Engineer: The target is protein phosphatase 1 regulatory subunit 7: MLELGSNRIRKLENLDTFTQLESLYAGKNKISKLENLDALVNLQVLSMQSNRLLRIENLSMLVQLDQLYLSNNGLENIEGLEALVNLTTLDLAANRIKRITNVSHLVNLQEFWFNDNQLATWEDIDQLKPLKKLETVYLERNPIWHDATHQSKQDPNYRRKIMLALPWLRQIDATYTNTK

The starting binder is a 67-residue minibinder: MKLSEIRKKFYEIEEEIDDAKESGEDISLEEVEEMAEQILEGSDNEAAAWIAYNMADNVIRRFEEYQ

A model of the two together, with the target as the first chain:
Amino acid sequence: MLELGSNRIRKLENLDTFTQLESLYAGKNKISKLENLDALVNLQVLSMQSNRLLRIENLSMLVQLDQLYLSNNGLENIEGLEALVNLTTLDLAANRIKRITNVSHLVNLQEFWFNDNQLATWEDIDQLKPLKKLETVYLERNPIWHDATHQSKQDPNYRRKIMLALPWLRQIDATYTNTK
Amino acid sequence: MKLSEIRKKFYEIEEEIDDAKESGEDISLEEVEEMAEQILEGSDNEAAAWIAYNMADNVIRRFEEYQ
Repeated sequence: MLELGSNRIRKLENLDTFTQLESLYAGKNKISKLENLDALVNLQVLSMQSNRLLRIENLSMLVQLDQLYLSNNGLENIEGLEALVNLTTLDLAANRIKRITNVSHLVNLQEFWFNDNQLATWEDIDQLKPLKKLETVYLERNPIWHDATHQSKQDPNYRRKIMLALPWLRQIDATYTNTK
Repeated sequence: MKLSEIRKKFYEIEEEIDDAKESGEDISLEEVEEMAEQILEGSDNEAAAWIAYNMADNVIRRFEEYQ
């Protein structure tokens, strides 16, 4: 395990020798690019929360990744996850993402953090339907969560719409469902 | 323990701050710090505790934005 959090790091580098590393924590830095990670083929946890990332990229060698935390960055697209079929947790909270795409292959996903993004399109919830292991989603504080005519109000049907689309979920936001 | 379980506990503090804002109820920085500290004390993994410390800082920052 390697912990680099809460530093002024601007660039990931000098990681080539950590081939046995299973966890990398580099949150709360000033890193603007995912790079130089290819040697970390045993990595199971990558945490890059609160950095300056604009793109999800250069993760294709991390095929054992179980947990990916990218919250509080500047991400605009869900991309670069093609090889990460073993993910059980994907955290994209507090970014600038408008569309849920490129996640239907993540068949082992159990938790999807997507709160505080820019999702305005209810149809994108259908992208989560193949994810039958998905138990928990965070979708609040997106445009779909607000009443279309009163932005300060929550859509009263928000949870019902999610439950109709994804009836097996056990938790929506911080609130458990009654699904058995 | 998964990091997301610790993250969920901090998320619940963020929701309490938001609920206080909506209801007009006061919540003090000391109350927020105490809740965050209890999560840190309950962590049984040294690596998880260090990451929880970084997440606690995010919760404090959210409180400051609420002001």

Where do they meet?

Analyst: Binder helices 1 and 3 lie across target strands bearing Y25, Y69, W113 and Y138, and reach loops bearing K28, E140, R141 and A174. Every structure and binding effect here comes from computation, not measurement.

Engineer: Binder I51, in helix 3, rests against target Y25. Does I51V gain or lose affinity?

Analyst: Neither, by prediction. Valine still reaches Y25, so the extra carbon seems dispensable.

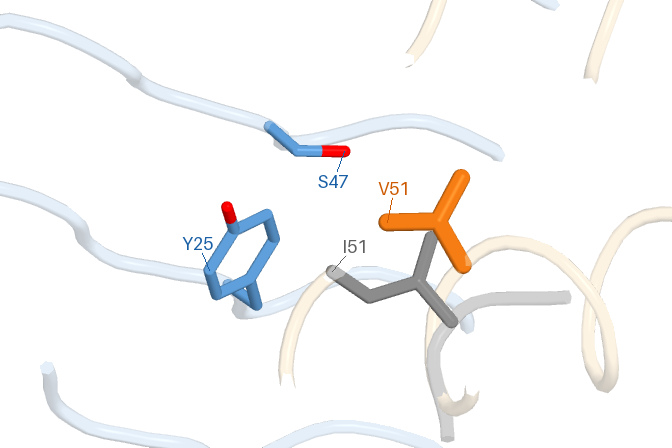
I51V near target Y25 and S47, with the old side chain gray, the new one orange and target residues blue. These views use one predicted model apiece and draw its polar contacts as dashes; the description keeps to bonds found in a majority of the models.

Engineer: Does I51Y, replacing that same Y25 contact, improve binding?

Analyst: No, predicted binding is on a par. Tyrosine leans on target Q49 instead, suggesting room for different sizes. I51 stays.

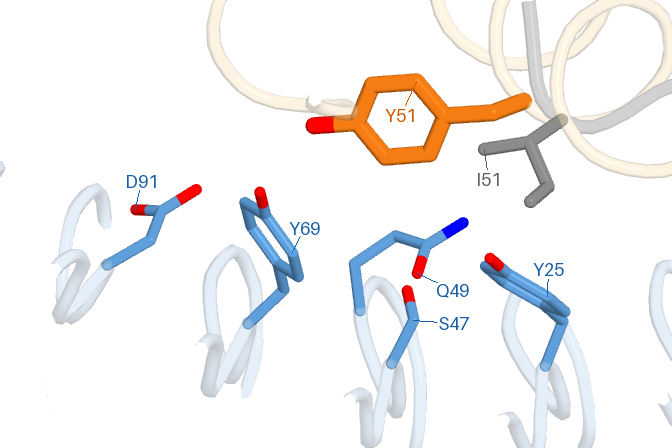
I51Y with target Y25, Q49 and Y69.

Engineer: Binder L3, in helix 1, nestles against target Y25 and Y69. Does binding rise after L3R?

Analyst: No, it is predicted to fall. The mutant has no reliable placement; arginine plausibly suits this aromatic patch less than a compact hydrophobe.

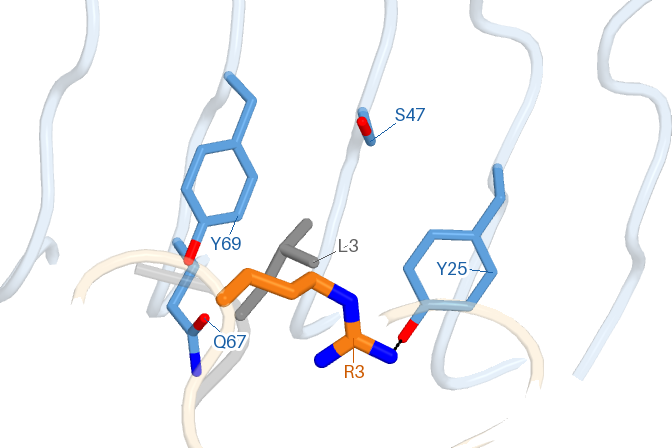
L3R with target Y25 and Y69.

Engineer: Binder K2, in a loop, touches target Q67 and hydrogen-bonds to T88 and T89. Which way would K2R move binding?

Analyst: Probably nowhere. Arginine keeps those contacts and adds a salt bridge to target D66, without predicted benefit.

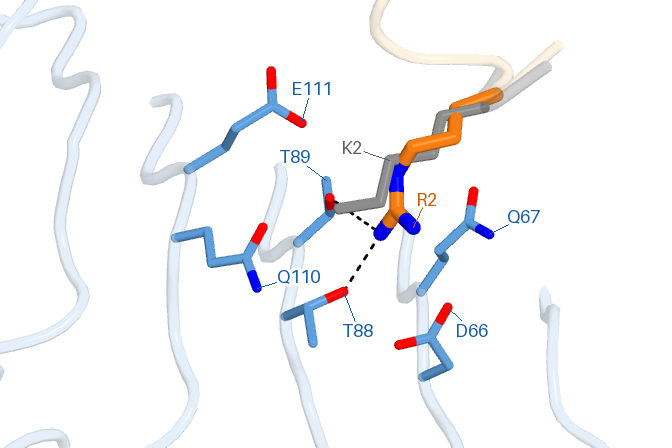
K2R with target D66, Q67, T88 and T89.

Engineer: Would K2Q, at that same site beside target Q67, T88 and T89, strengthen binding?

Analyst: No, it is expected to weaken, and the docking becomes uncertain. Since lysine and arginine both serve, length or positive charge may matter here.

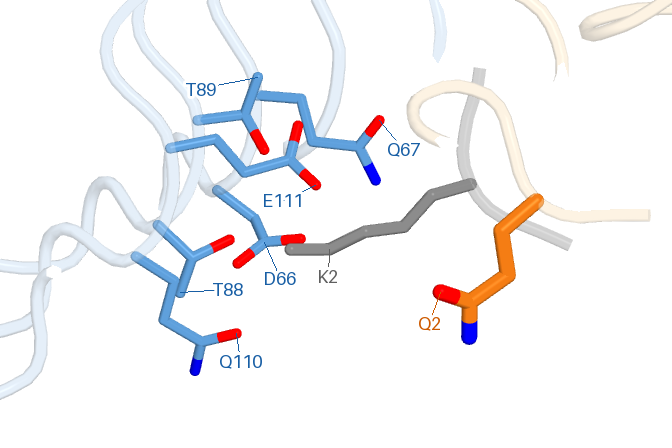
K2Q with target D66, Q67, T88 and T89.

Engineer: Back to the leucine against target Y25 and Y69. Is L3Y worth synthesizing for tighter binding?

Analyst: No, it is predicted to bind worse, with no dependable pose. Tyrosine and arginine are both larger and more polar than leucine, which may explain both losses.

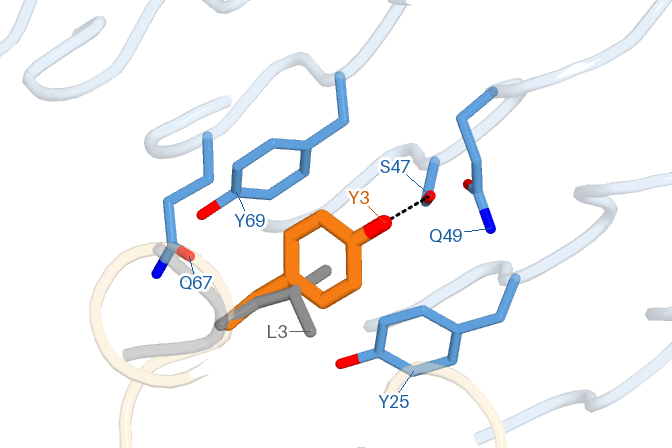
L3Y with target Y25, Q49 and Y69.

Engineer: Binder Y11, in helix 1, contacts target W113, N115, Y138 and A174 and hydrogen-bonds to E140 and R141. Does Y11S gain or lose affinity?

Analyst: It gains greatly in the prediction and becomes the current lead. Serine keeps Y138, A174 and the E140 hydrogen bond, and the binder shifts. Its L3 now meets target W113, while its R7 gains Y138 and a hydrogen bond to N115. Binder K2 loses its bond to T88, and binder S4 its bonds to Y69 and E111. The bulky ring may have prevented better seating.

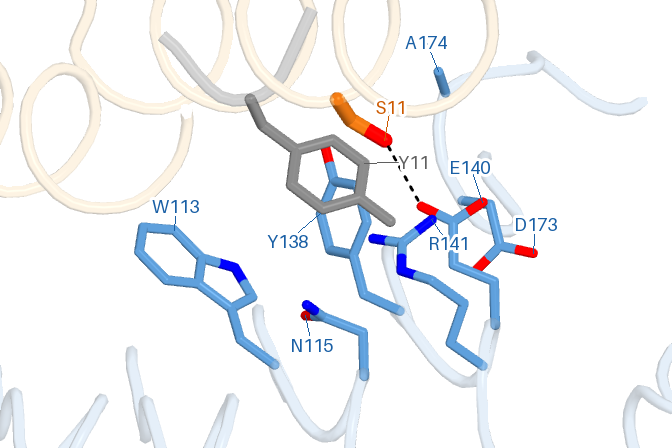
Y11S with target W113, Y138, E140 and A174.

Engineer: Binder M55, in helix 3, touches target W113. Does adding M55I improve on the current lead?

Analyst: Yes, predicted binding improves, so Y11S+M55I becomes the current lead. Isoleucine keeps W113, and binder E12 now touches target A174. A stiffer, branched hydrophobe may fit the indole ring better.

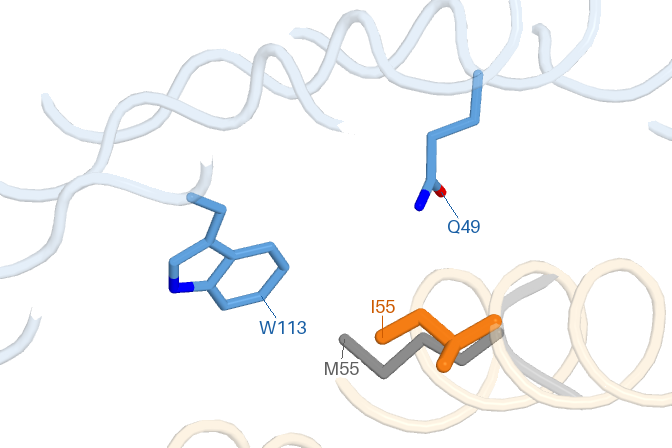
M55I with target Q49 and W113.

Engineer: Binder A47, in helix 3, sits against target Y25. Does binding rise after A47G?

Analyst: No, the prediction stays flat. Glycine only grazes target M1 and Y25, so the methyl group apparently contributes little.

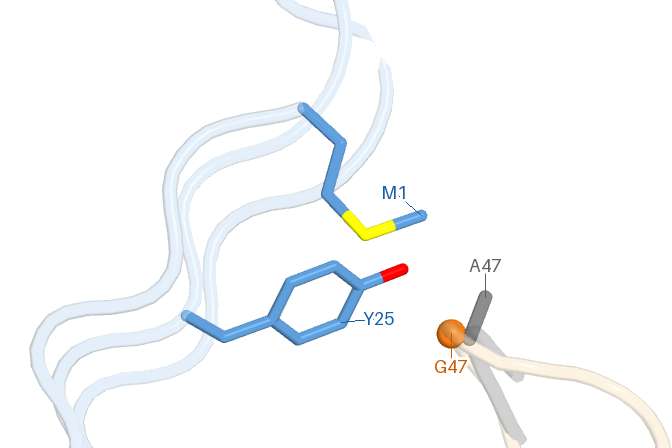
A47G with target M1 and Y25.

Engineer: Binder K8, in helix 1, lies along target Q171, A174 and Y176. Its backbone hydrogen-bonds to Y138, and it also bonds to A174's backbone. Where would K8R take binding?

Analyst: Probably nowhere, so K8 stays. Arginine preserves those contacts and adds a hydrogen bond to Y176. That may be offset by binder L3 losing target W113 and binder E15 losing A174.

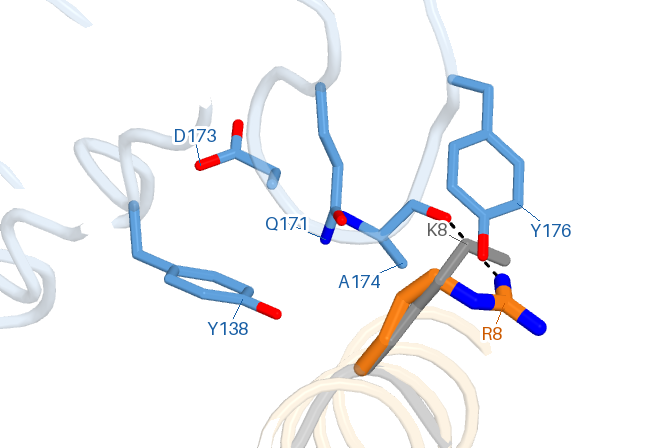
K8R with target Y138, Q171, A174 and Y176.

Engineer: Binder E12, in helix 1, touches target A174. Would E12Y make binding stronger?

Analyst: No, it is predicted to weaken sharply. Tyrosine hardly reaches A174. Binder K8 loses its Y138 bond and Q171 contact, and S11 its E140 bond, although binder N58 gains hydrogen bonds to target S71 and N72. The ring may unseat helix 1.

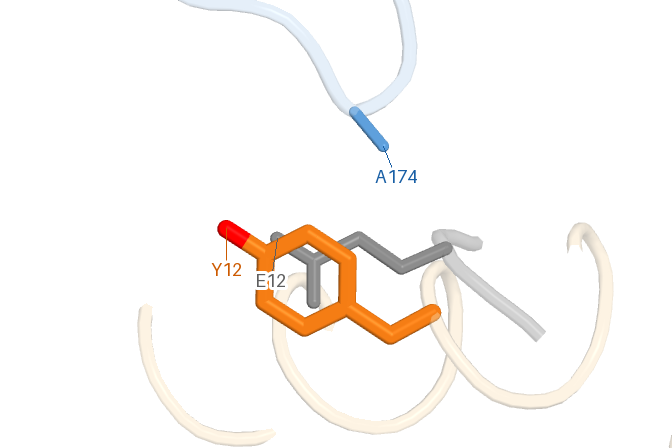
E12Y with target A174.

Engineer: Binder S11 touches target Y138 and A174 and hydrogen-bonds to E140. Is S11D worth making?

Analyst: No, predicted binding is far worse, and the placement is unreliable. Aspartate would bring negative charge beside E140 without serine's hydrogen-bond donor. This spot seems to need something both small and uncharged.

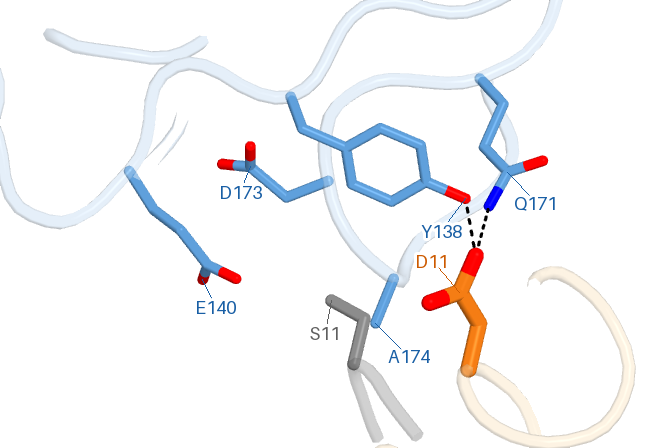
S11D with target Y138, E140, D173 and A174.

Engineer: Binder D57, in helix 3, forms a salt bridge with target K28. Does D57G gain or lose affinity?

Analyst: It loses predicted affinity. Glycine scarcely contacts K28 and cannot pair with its charge; it may also loosen the helix.

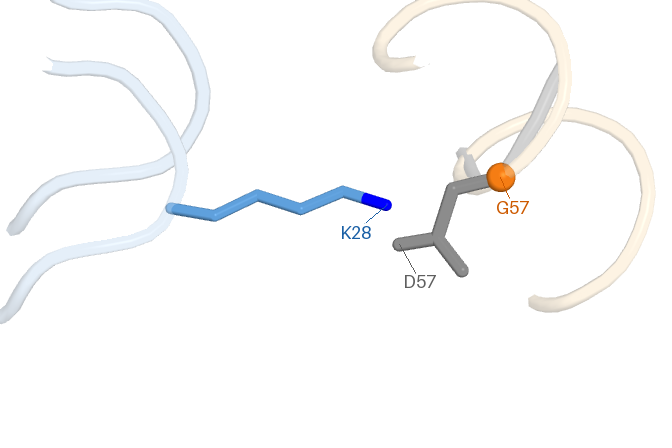
D57G with target K28.

Engineer: Binder K8 still bonds to target Y138 and A174's backbone, alongside Q171 and Y176. Does K8L improve binding?

Analyst: No, computed binding declines steeply. Leucine retains Y138, Q171 and Y176 but loses A174, as do binder E12 and E15. Lysine and arginine both offer a long side chain with a hydrogen-bond donor, which likely holds that loop.

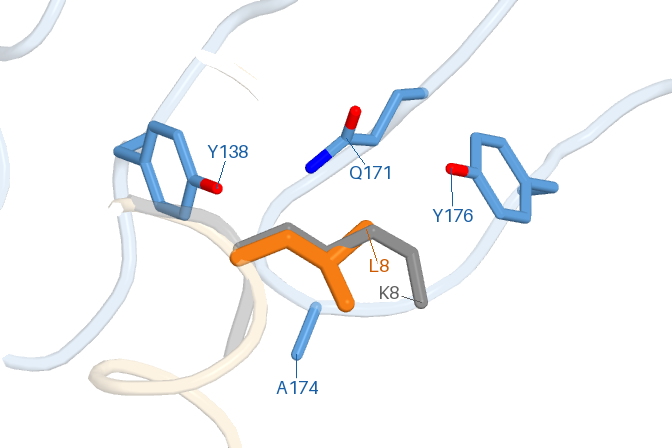
K8L with target Y138, Q171, A174 and Y176.

Engineer: Binder I55 rests on target W113. Does binding rise after I55K?

Analyst: No, it falls far in the prediction, with no trustworthy arrangement. Methionine and isoleucine are both nonpolar, whereas lysine probably brings a poorly compensated charge into the interface.

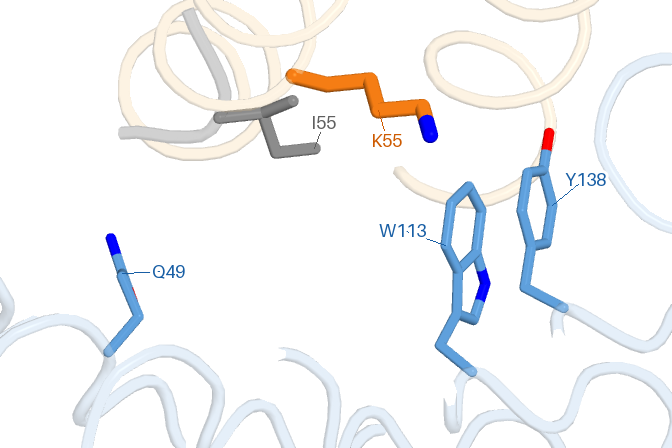
I55K with target Q49, W113 and Y138.

Engineer: Binder R7, in helix 1, lies against target W113 and Y138 and hydrogen-bonds to N115. Which way would R7A move binding?

Analyst: Far downward, most likely, and the modelled docking becomes uncertain. Alanine is presumably too short to cover those rings, and its side chain cannot hydrogen-bond.

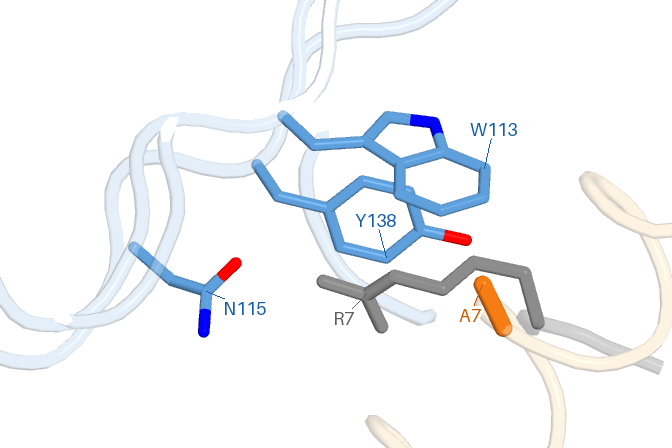
R7A laid onto the earlier design's pose, with target W113, N115 and Y138.

Engineer: Which design is best overall?

Analyst: Y11S+M55I, which has a confidently modelled interface and is predicted to bind far better than the start: MKLSEIRKKFSEIEEEIDDAKESGEDISLEEVEEMAEQILEGSDNEAAAWIAYNIADNVIRRFEEYQ

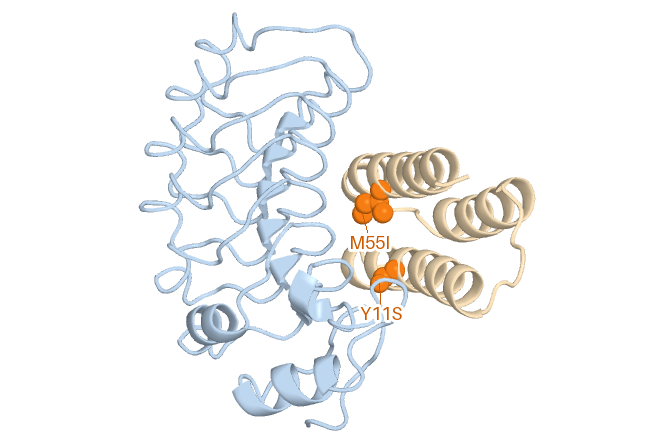
The final complex, with the target pale blue, the binder pale orange and side chains that differ from the start as orange spheres.

Engineer: What does this target want from a binder?

Analyst: The predictions favor covering target W113 with binder L3, R7 and I55: compact hydrophobes at 3 and 55, and an arginine that also reaches target Y138 and N115. Near the target's E140 and A174, they favor lysine or arginine at binder position 8, a small neutral hydrogen-bond donor at 11, and glutamate over tyrosine at 12. Binder D57 is best kept opposite target K28.

Binder positions 47 and 51 tolerate the substitutions tried, while position 2 prefers a basic residue, at least in the starting pose. The predictions argue against bulky polar residues at 3, a large ring or negative charge at 11, lysine at 55, and removing the polar ends of R7, K8 or D57.